Interface mutations in a minibinder against a CENP-V/GFA domain protein

A tryptophan in a loop of the target was the most distinctive residue of the binding site, with proline, isoleucine and phenylalanine side chains of the starting binder gathered against it. The target was a CENP-V/GFA domain-containing protein from Orbiliaceae, and the binder was a 73-residue miniprotein. All structures and effects on binding described here were computed, and none was measured.

Target sequence: MSNPTPLQATCLCRTNTIQIPTTLPLTAHVCHCTTCRTSHGTLFAMHTDLEVLPFSESSPPSTFRVYQSSQDSGKAYFCGTCGTYMFASYFYMREGARHEGFCVSTGCVSLSDSYKSENPTTKLEDVLSVDFHCIIKDTIDGGASPWAGDWSKETQVQFHGNWEEPPMPSQEDAEELGRKYVYPAGRKELDGWCRCKNVKVRITREDTTKKYKTGVCACDSCRLATGTDVATYTWVPRDNAFFVTKSENGEEQIQEWPTIWDDATKAKFGNMIVFESTPGKVVWGACGTCGARIFYQRYGKTFNNGKDLVEPLTALFGADDTQGIMHLDFLDWAVSEDGIYWAEEAEKAGRAGIMTRNVNLMYQKWVKGLQSRA

Starting binder sequence: MSELIASAKNHHDPFAMEEVMMEFAKQKGIDLDIKESEDGLRLNITREQFEEFLNMDDSEESLEKFIKKYFAK

A model of the two together, with the target as the first chain:
Amino acid sequence: MSNPTPLQATCLCRTNTIQIPTTLPLTAHVCHCTTCRTSHGTLFAMHTDLEVLPFSESSPPSTFRVYQSSQDSGKAYFCGTCGTYMFASYFYMREGARHEGFCVSTGCVSLSDSYKSENPTTKLEDVLSVDFHCIIKDTIDGGASPWAGDWSKETQVQFHGNWEEPPMPSQEDAEELGRKYVYPAGRKELDGWCRCKNVKVRITREDTTKKYKTGVCACDSCRLATGTDVATYTWVPRDNAFFVTKSENGEEQIQEWPTIWDDATKAKFGNMIVFESTPGKVVWGACGTCGARIFYQRYGKTFNNGKDLVEPLTALFGADDTQGIMHLDFLDWAVSEDGIYWAEEAEKAGRAGIMTRNVNLMYQKWVKGLQSRA
Amino acid sequence: MSELIASAKNHHDPFAMEEVMMEFAKQKGIDLDIKESEDGLRLNITREQFEEFLNMDDSEESLEKFIKKYFAK
């Protein structure tokens, strides 16, 4: 008789709930590279290493959509109903031979029900840990690395700016990337796009001294929607948020951000997967081609002044490797009273020790450091 | 309404809880007395209140009692 499968993965809508036959403990890595950020719509990706996928790549479950950027690239598997990016394969060369690697988005992972029944005191954080952060220098400004990493554990967790340099020795090295970075002056627009570039968004402002509030959230929906234990959103007036489409002759066309996502609207904007997590009230959008998380939207939600608001995922902005990704000239990074929003959800889920407990503390310090320099 | 309550609970989305409560209060004519966050972007809801919402049944009766307990004038 085999032991119960210890892990499962689930997407936001739970249509894809997949048992993961593996042995514990497992490790995850945190990737800051541009491909990973734009694949998830997050400031970094969290990927748990697998020896094999729990399905055949030649015959994946019909409930997934598959994205492959080229014939020689690996594959990304995302839910066809809710858009959650759940699994990936990739290729690497070792000693002249081609090998495959596999991962599951860490935010989708939990202990299976059968494993929890037999191990009621075991938490996911007891059997899953981060072993490294990688490709931090793709962010140019250090991105989220100063607060996403647990730098107090440098003998257990390595931090790679890129693969060709020695690991970064300290949090100060990551913070210095941000301190040295200078954004172009007077920016009135930020553009963002998904991994495959079928979805392009633009946010605008009339007054270059005004910044859009931006927050980091750890609730279960954010985690399951993005596949990452924390997600980041920018609150924007709908009148200042746009989709950018191309006409038949290739010219860019600025489109009003939709107030409703009917089938024609979904098709027009990247074949958007729009999941109504709360029917008629709350929707999540993901690129229909590559599974990048694009937005969270509460129909009819307004700011106090009555303007409609929309919530694009922050990590989409500046995804061309030419600018820092934290956009300190454009975004007002907010803390909740206790740190990041809803950090307690990760504690209740028994996962906070993987990343969120550290983020909850270090993000507050990072934000205070920004205010001291202003 | 019961379906909206169930959906918000199933996805563990505290902002969805806010939207469901606001819709219910509007439908029933309940005046809410809740502290607004900065700029009105989210309700000030405690962890304990969210846990209570997740643990109540999906009935309108339970939602009404919950709202009147914590958020009604």

The tryptophan, Trp342, lay just before a target helix bearing Glu344, Glu345 and Lys348. The site also included Asp220 and Ser221 on another helix, and Trp235, Tyr296 and Arg298 on strands. Each step introduced one or more mutations into the parent, meaning the best design up to that point, and the variant was ranked against that parent.

In step 1, Phe50Arg in helix 3 of the binder was expected to reduce affinity. Phe50 had rested against target Trp342, and the arginine variant could not be placed reliably on the target. The likely cost was the exchange of an aromatic ring, well suited to the indole surface, for a flexible charged group that is expensive to remove from water. Phe50 was retained.

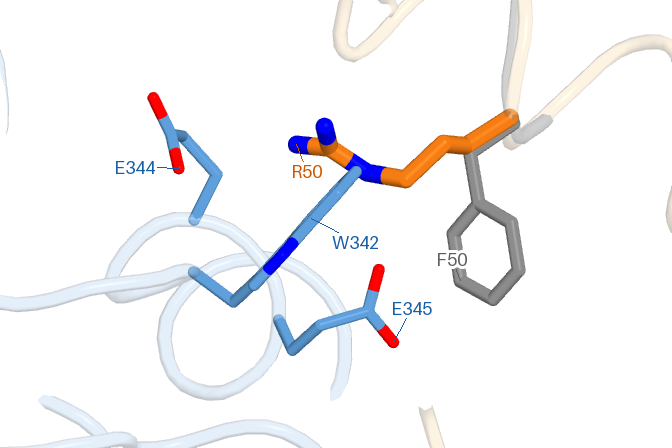
Phe50Arg overlaid on the parent's pose, with the old side chain in gray, the new one in orange and target Trp342, Glu344 and Glu345 in blue. The close-ups each come from a single predicted structure, whose polar contacts are dashed; only those that persist from model to model count as bonds in the text.

Step 2 combined Leu4Tyr with His12Asn, and the pair lowered predicted affinity. In the parent, Leu4 in helix 1 lay against target Thr278 and Pro279, while His12 in the following loop hydrogen-bonded to target Asp220. The variant had no dependable binding geometry. A bulkier residue at position 4 or a poorer partner for Asp220 could have been responsible, but the effects could not be separated. Neither mutation was kept.

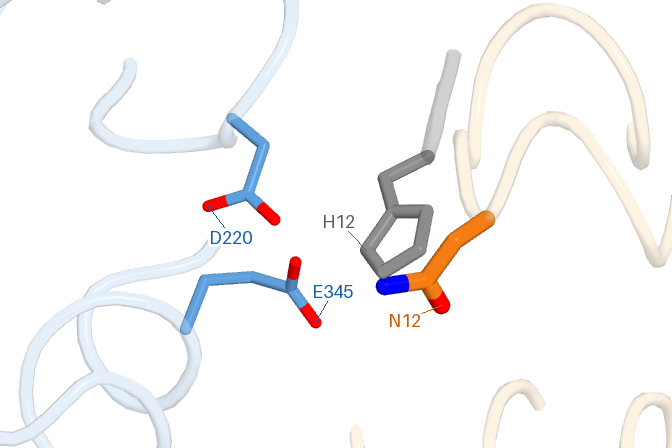
His12Asn, shown with target Asp220 and Glu345.

Phe15Tyr, made in helix 2 at step 3, was expected to enhance affinity. Phenylalanine had contacted target Arg298. Tyrosine preserved that contact and also reached target Trp342, packing against it and forming a hydrogen bond. The added hydroxyl thus appeared to supply a polar interaction without sacrificing the ring.

A binder loop also changed its contacts, which may have contributed. Glu36 and Ser37 engaged target Asn304, and Asp39 met target Trp235. Meanwhile, binder Leu41 left Trp235, and backbone hydrogen bonds from Gly40 and Leu41 to target Lys301 and Arg298, respectively, were lost. This variant became the parent.

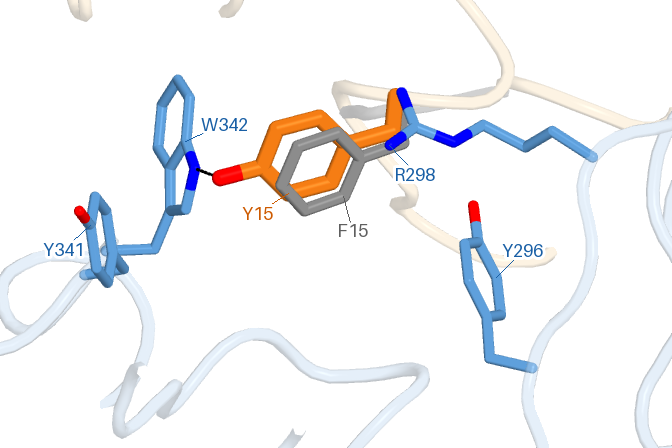
Phe15Tyr, shown with target Tyr296, Arg298, Tyr341 and Trp342.

At step 4, Asp13Asn was expected to reduce affinity sharply. Asp13, in the loop between binder helices 1 and 2, had sat against target Ser221 and Tyr296 and hydrogen-bonded to the tyrosine. With asparagine, no convincing complex emerged. Because the two side chains are almost the same size, the result suggested a need for the carboxylate itself, either for its charge or for its strength as a hydrogen-bond acceptor. The parent was unchanged.

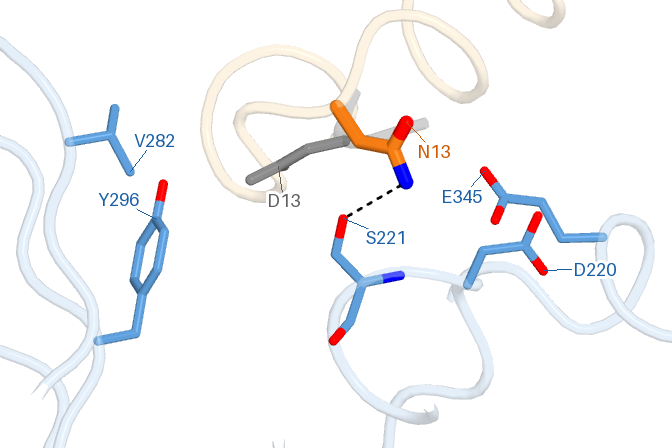
Asp13Asn among target Asp220, Ser221, Val282, Tyr296 and Glu345.

Step 5 introduced Ser7Ala in helix 1 and left predicted affinity about the same. Serine and alanine alike only grazed target Ser277, Thr278 and Pro279, so the hydroxyl probably contributed little. Elsewhere, binder Glu36 lost its contact with target Asn304 at no evident cost. The mutation was not carried forward.

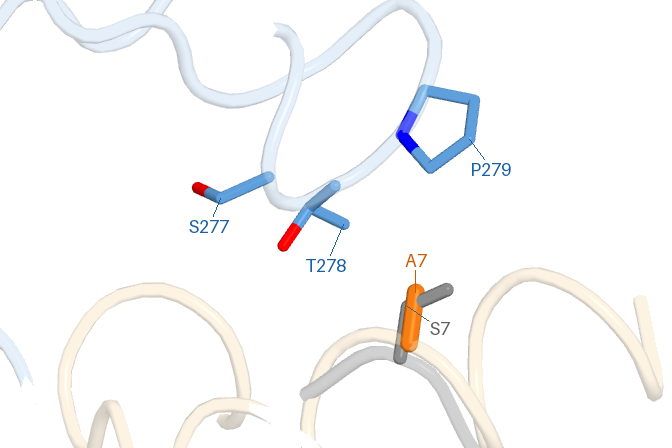
Ser7Ala beside target Ser277, Thr278 and Pro279.

In step 6, Asn10Lys in helix 1 enhanced predicted affinity. Asparagine had hydrogen-bonded to target Arg14 through both backbone and side chain. Lysine kept the backbone bond and replaced the side-chain bond with packing against the arginine. Its long aliphatic stem may have offered a better contact surface, although the contacts did not fully explain a gain from pairing two positive residues. Lys10 was incorporated into the parent.

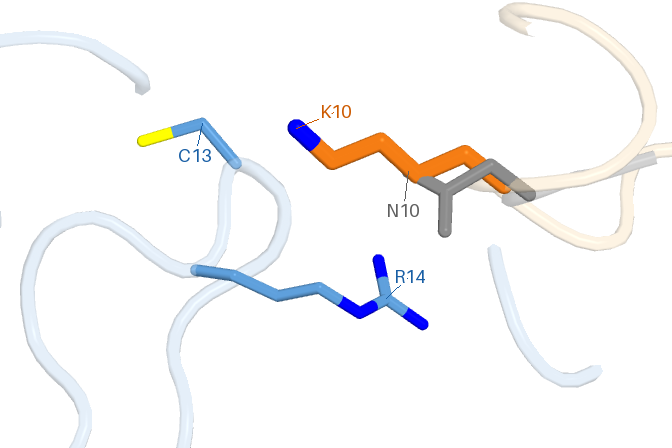
Asn10Lys, shown with target Cys13 and Arg14.

Little change in affinity was expected from His12Arg at step 7. Arginine stayed against target Asp220, replaced the histidine's hydrogen bond with a salt bridge, and also paired with target Glu345. A positive side chain suited these acidic neighbours, but the salt bridge between binder Glu18 and target Arg298 disappeared, and gain and loss may have cancelled. The parent kept His12.

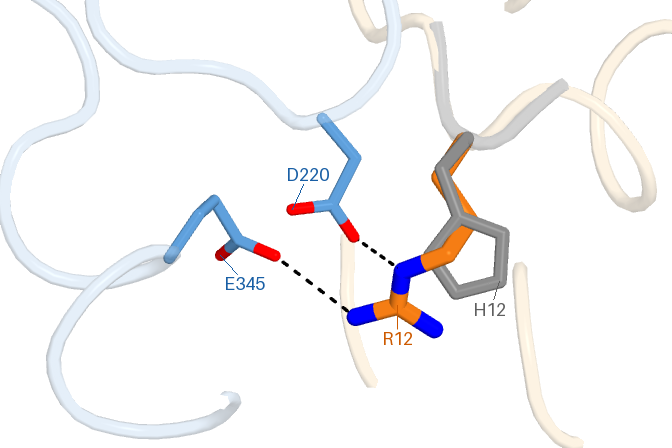
His12Arg, shown with target Asp220 and Glu345.

Step 8 applied Asp13Asn to the parent that now carried Lys10, and a large reduction in affinity was again predicted. Aspartate had maintained its contact with target Ser221 and its hydrogen bond to target Tyr296, whereas the placement of the asparagine variant was uncertain. The gain at position 10 evidently did not make the carboxylate dispensable, and the variant was discarded.

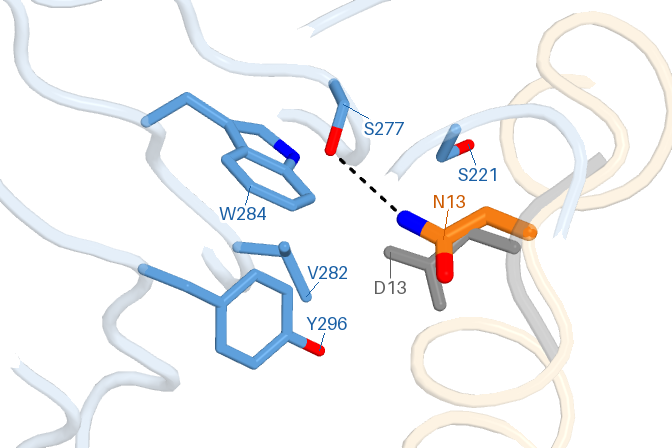
Asp13Asn among target Ser221, Ser277, Val282, Trp284 and Tyr296.

Ala16Ile, in helix 2, was expected to reduce affinity greatly at step 9. Alanine had made only glancing contact with target Thr278, Val282 and Tyr296, and the isoleucine variant yielded no trustworthy bound structure. The space probably accommodated a methyl group but not a larger, beta-branched side chain, which is also less favorable in a helix. Light contact therefore did not necessarily mean that there was room to fill. Ala16 stayed.

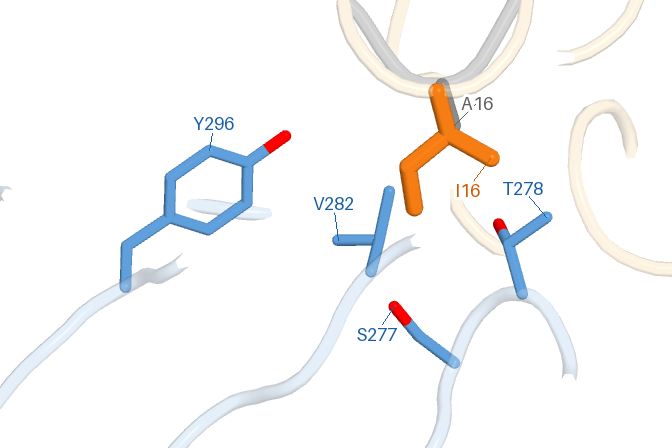
Ala16Ile overlaid on the parent's pose, with target Ser277, Thr278, Val282 and Tyr296.

At step 10, the loop mutation Asp39Ile was expected to enhance affinity. In this parent, aspartate only brushed target Trp235, Lys301, Thr302 and Leu309. Isoleucine settled against target Trp235 and Lys213, and a nonpolar side chain plausibly matched the indole ring and the lysine's hydrocarbon stem better than a carboxylate did. The gain came despite the loss of a backbone hydrogen bond from binder Leu41 to target Asn304 and of packing between binder Arg47 and target Lys348. Ile39 was carried forward.

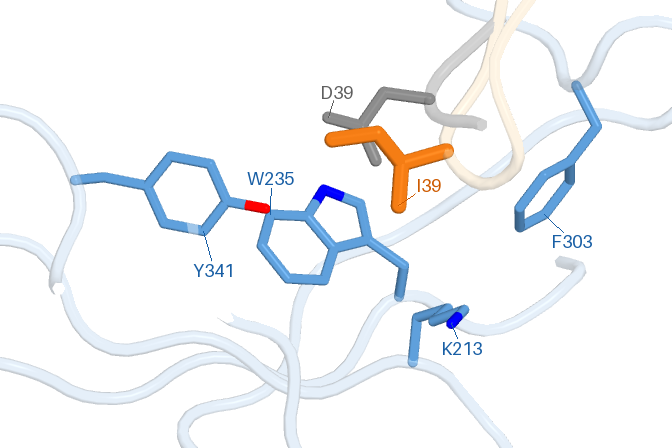
Asp39Ile, shown with target Lys213, Trp235, Phe303 and Tyr341.

Step 11 paired His12Arg with Arg47Gln, and together they enhanced predicted affinity. Arg12 again exchanged the histidine's hydrogen bond for salt bridges to target Asp220 and Glu345. In helix 3, Arg47 had formed a salt bridge with target Glu344 but lay close to the like charge of target Lys348. Glutamine instead fitted against target Trp342, Glu344 and Glu345 and hydrogen-bonded to Glu345, while binder Ile45 gained contact with Trp342.

Relief of charge repulsion and closer packing around the tryptophan were plausible explanations. However, His12Arg had been neutral only in an earlier parent and Arg47Gln was not tested alone, so the gain could be assigned only to the pair. Both mutations entered the parent.

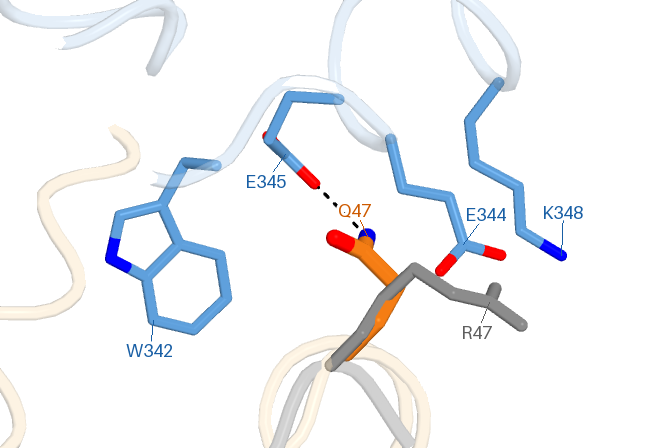
Arg47Gln, shown with target Trp342, Glu344, Glu345 and Lys348.

In step 12, Gln47Tyr was expected to leave affinity essentially unchanged. Tyrosine kept the contacts with target Trp342, Glu344 and Glu345 and extended to Lys348, but gave up the hydrogen bond to Glu345. Broader packing may have balanced the lost bond, and the position appeared to accept uncharged side chains of quite different sizes. Gln47 was retained.

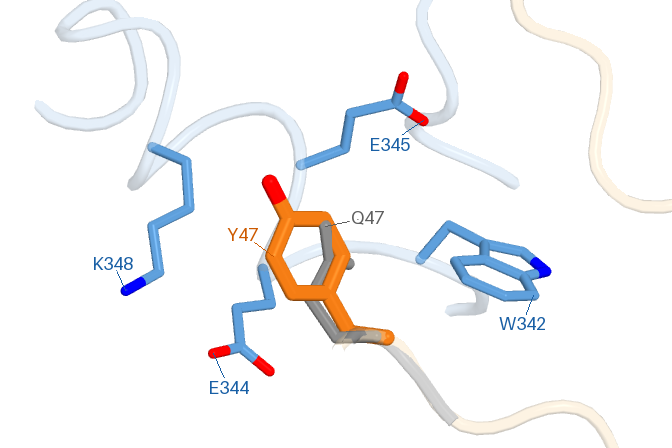
Gln47Tyr beside target Trp342, Glu344, Glu345 and Lys348.

A steep drop in affinity was predicted for Asp13Trp at step 13. The parent's aspartate lay against target Ser221 and hydrogen-bonded to target Tyr296, while the tryptophan variant had no well-defined position on the target. Crowding by the indole may have played a part, but asparagine had also fared badly, so loss of the carboxylate was the simplest explanation covering both substitutions. Asp13 was kept.

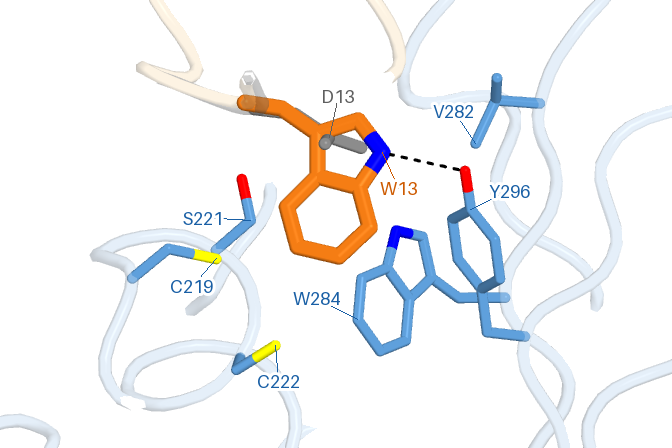
Asp13Trp among target Cys219, Ser221, Cys222, Val282, Trp284 and Tyr296.

The best design overall was the variant from step 11, which carried Asn10Lys, His12Arg, Phe15Tyr, Asp39Ile and Arg47Gln. Its interface was modelled with confidence, and it ranked far above the starting design in predicted binding.

Final binder sequence: MSELIASAKKHRDPYAMEEVMMEFAKQKGIDLDIKESEIGLRLNITQEQFEEFLNMDDSEESLEKFIKKYFAK

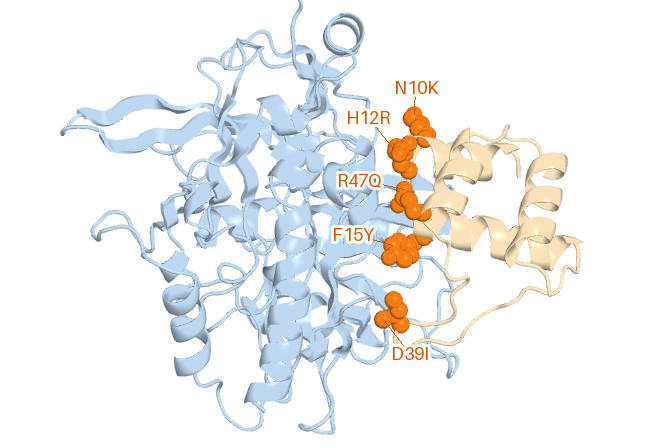
The final complex, with the target in pale blue, the binder in pale orange and the side chains that differ from the start as orange spheres.

Taken together, the predictions favored a binder anchored by positions 10 to 16. They preferred aspartate at 13 for target Tyr296, tyrosine at 15 for target Arg298 and Trp342, a small residue at 16, and lysine over asparagine at 10 beside target Arg14. Position 12 accepted histidine or arginine as a partner for target Asp220, and position 7 accepted serine or alanine. Further along the binder, they favored a hydrophobic residue at 39 against target Trp235, phenylalanine at 50 against target Trp342 and, alongside Arg12, an uncharged glutamine or tyrosine at 47. Binder His11 and Pro14 added packing, and Glu18, Glu19 and Glu23 formed salt bridges with the target's basic Arg298, Lys301 and Lys281, although these positions were never varied. The changes to avoid, according to the predictions, were above all replacing Asp13 or adding bulk at 16, followed by arginine at 50 and the combination of Leu4Tyr with His12Asn.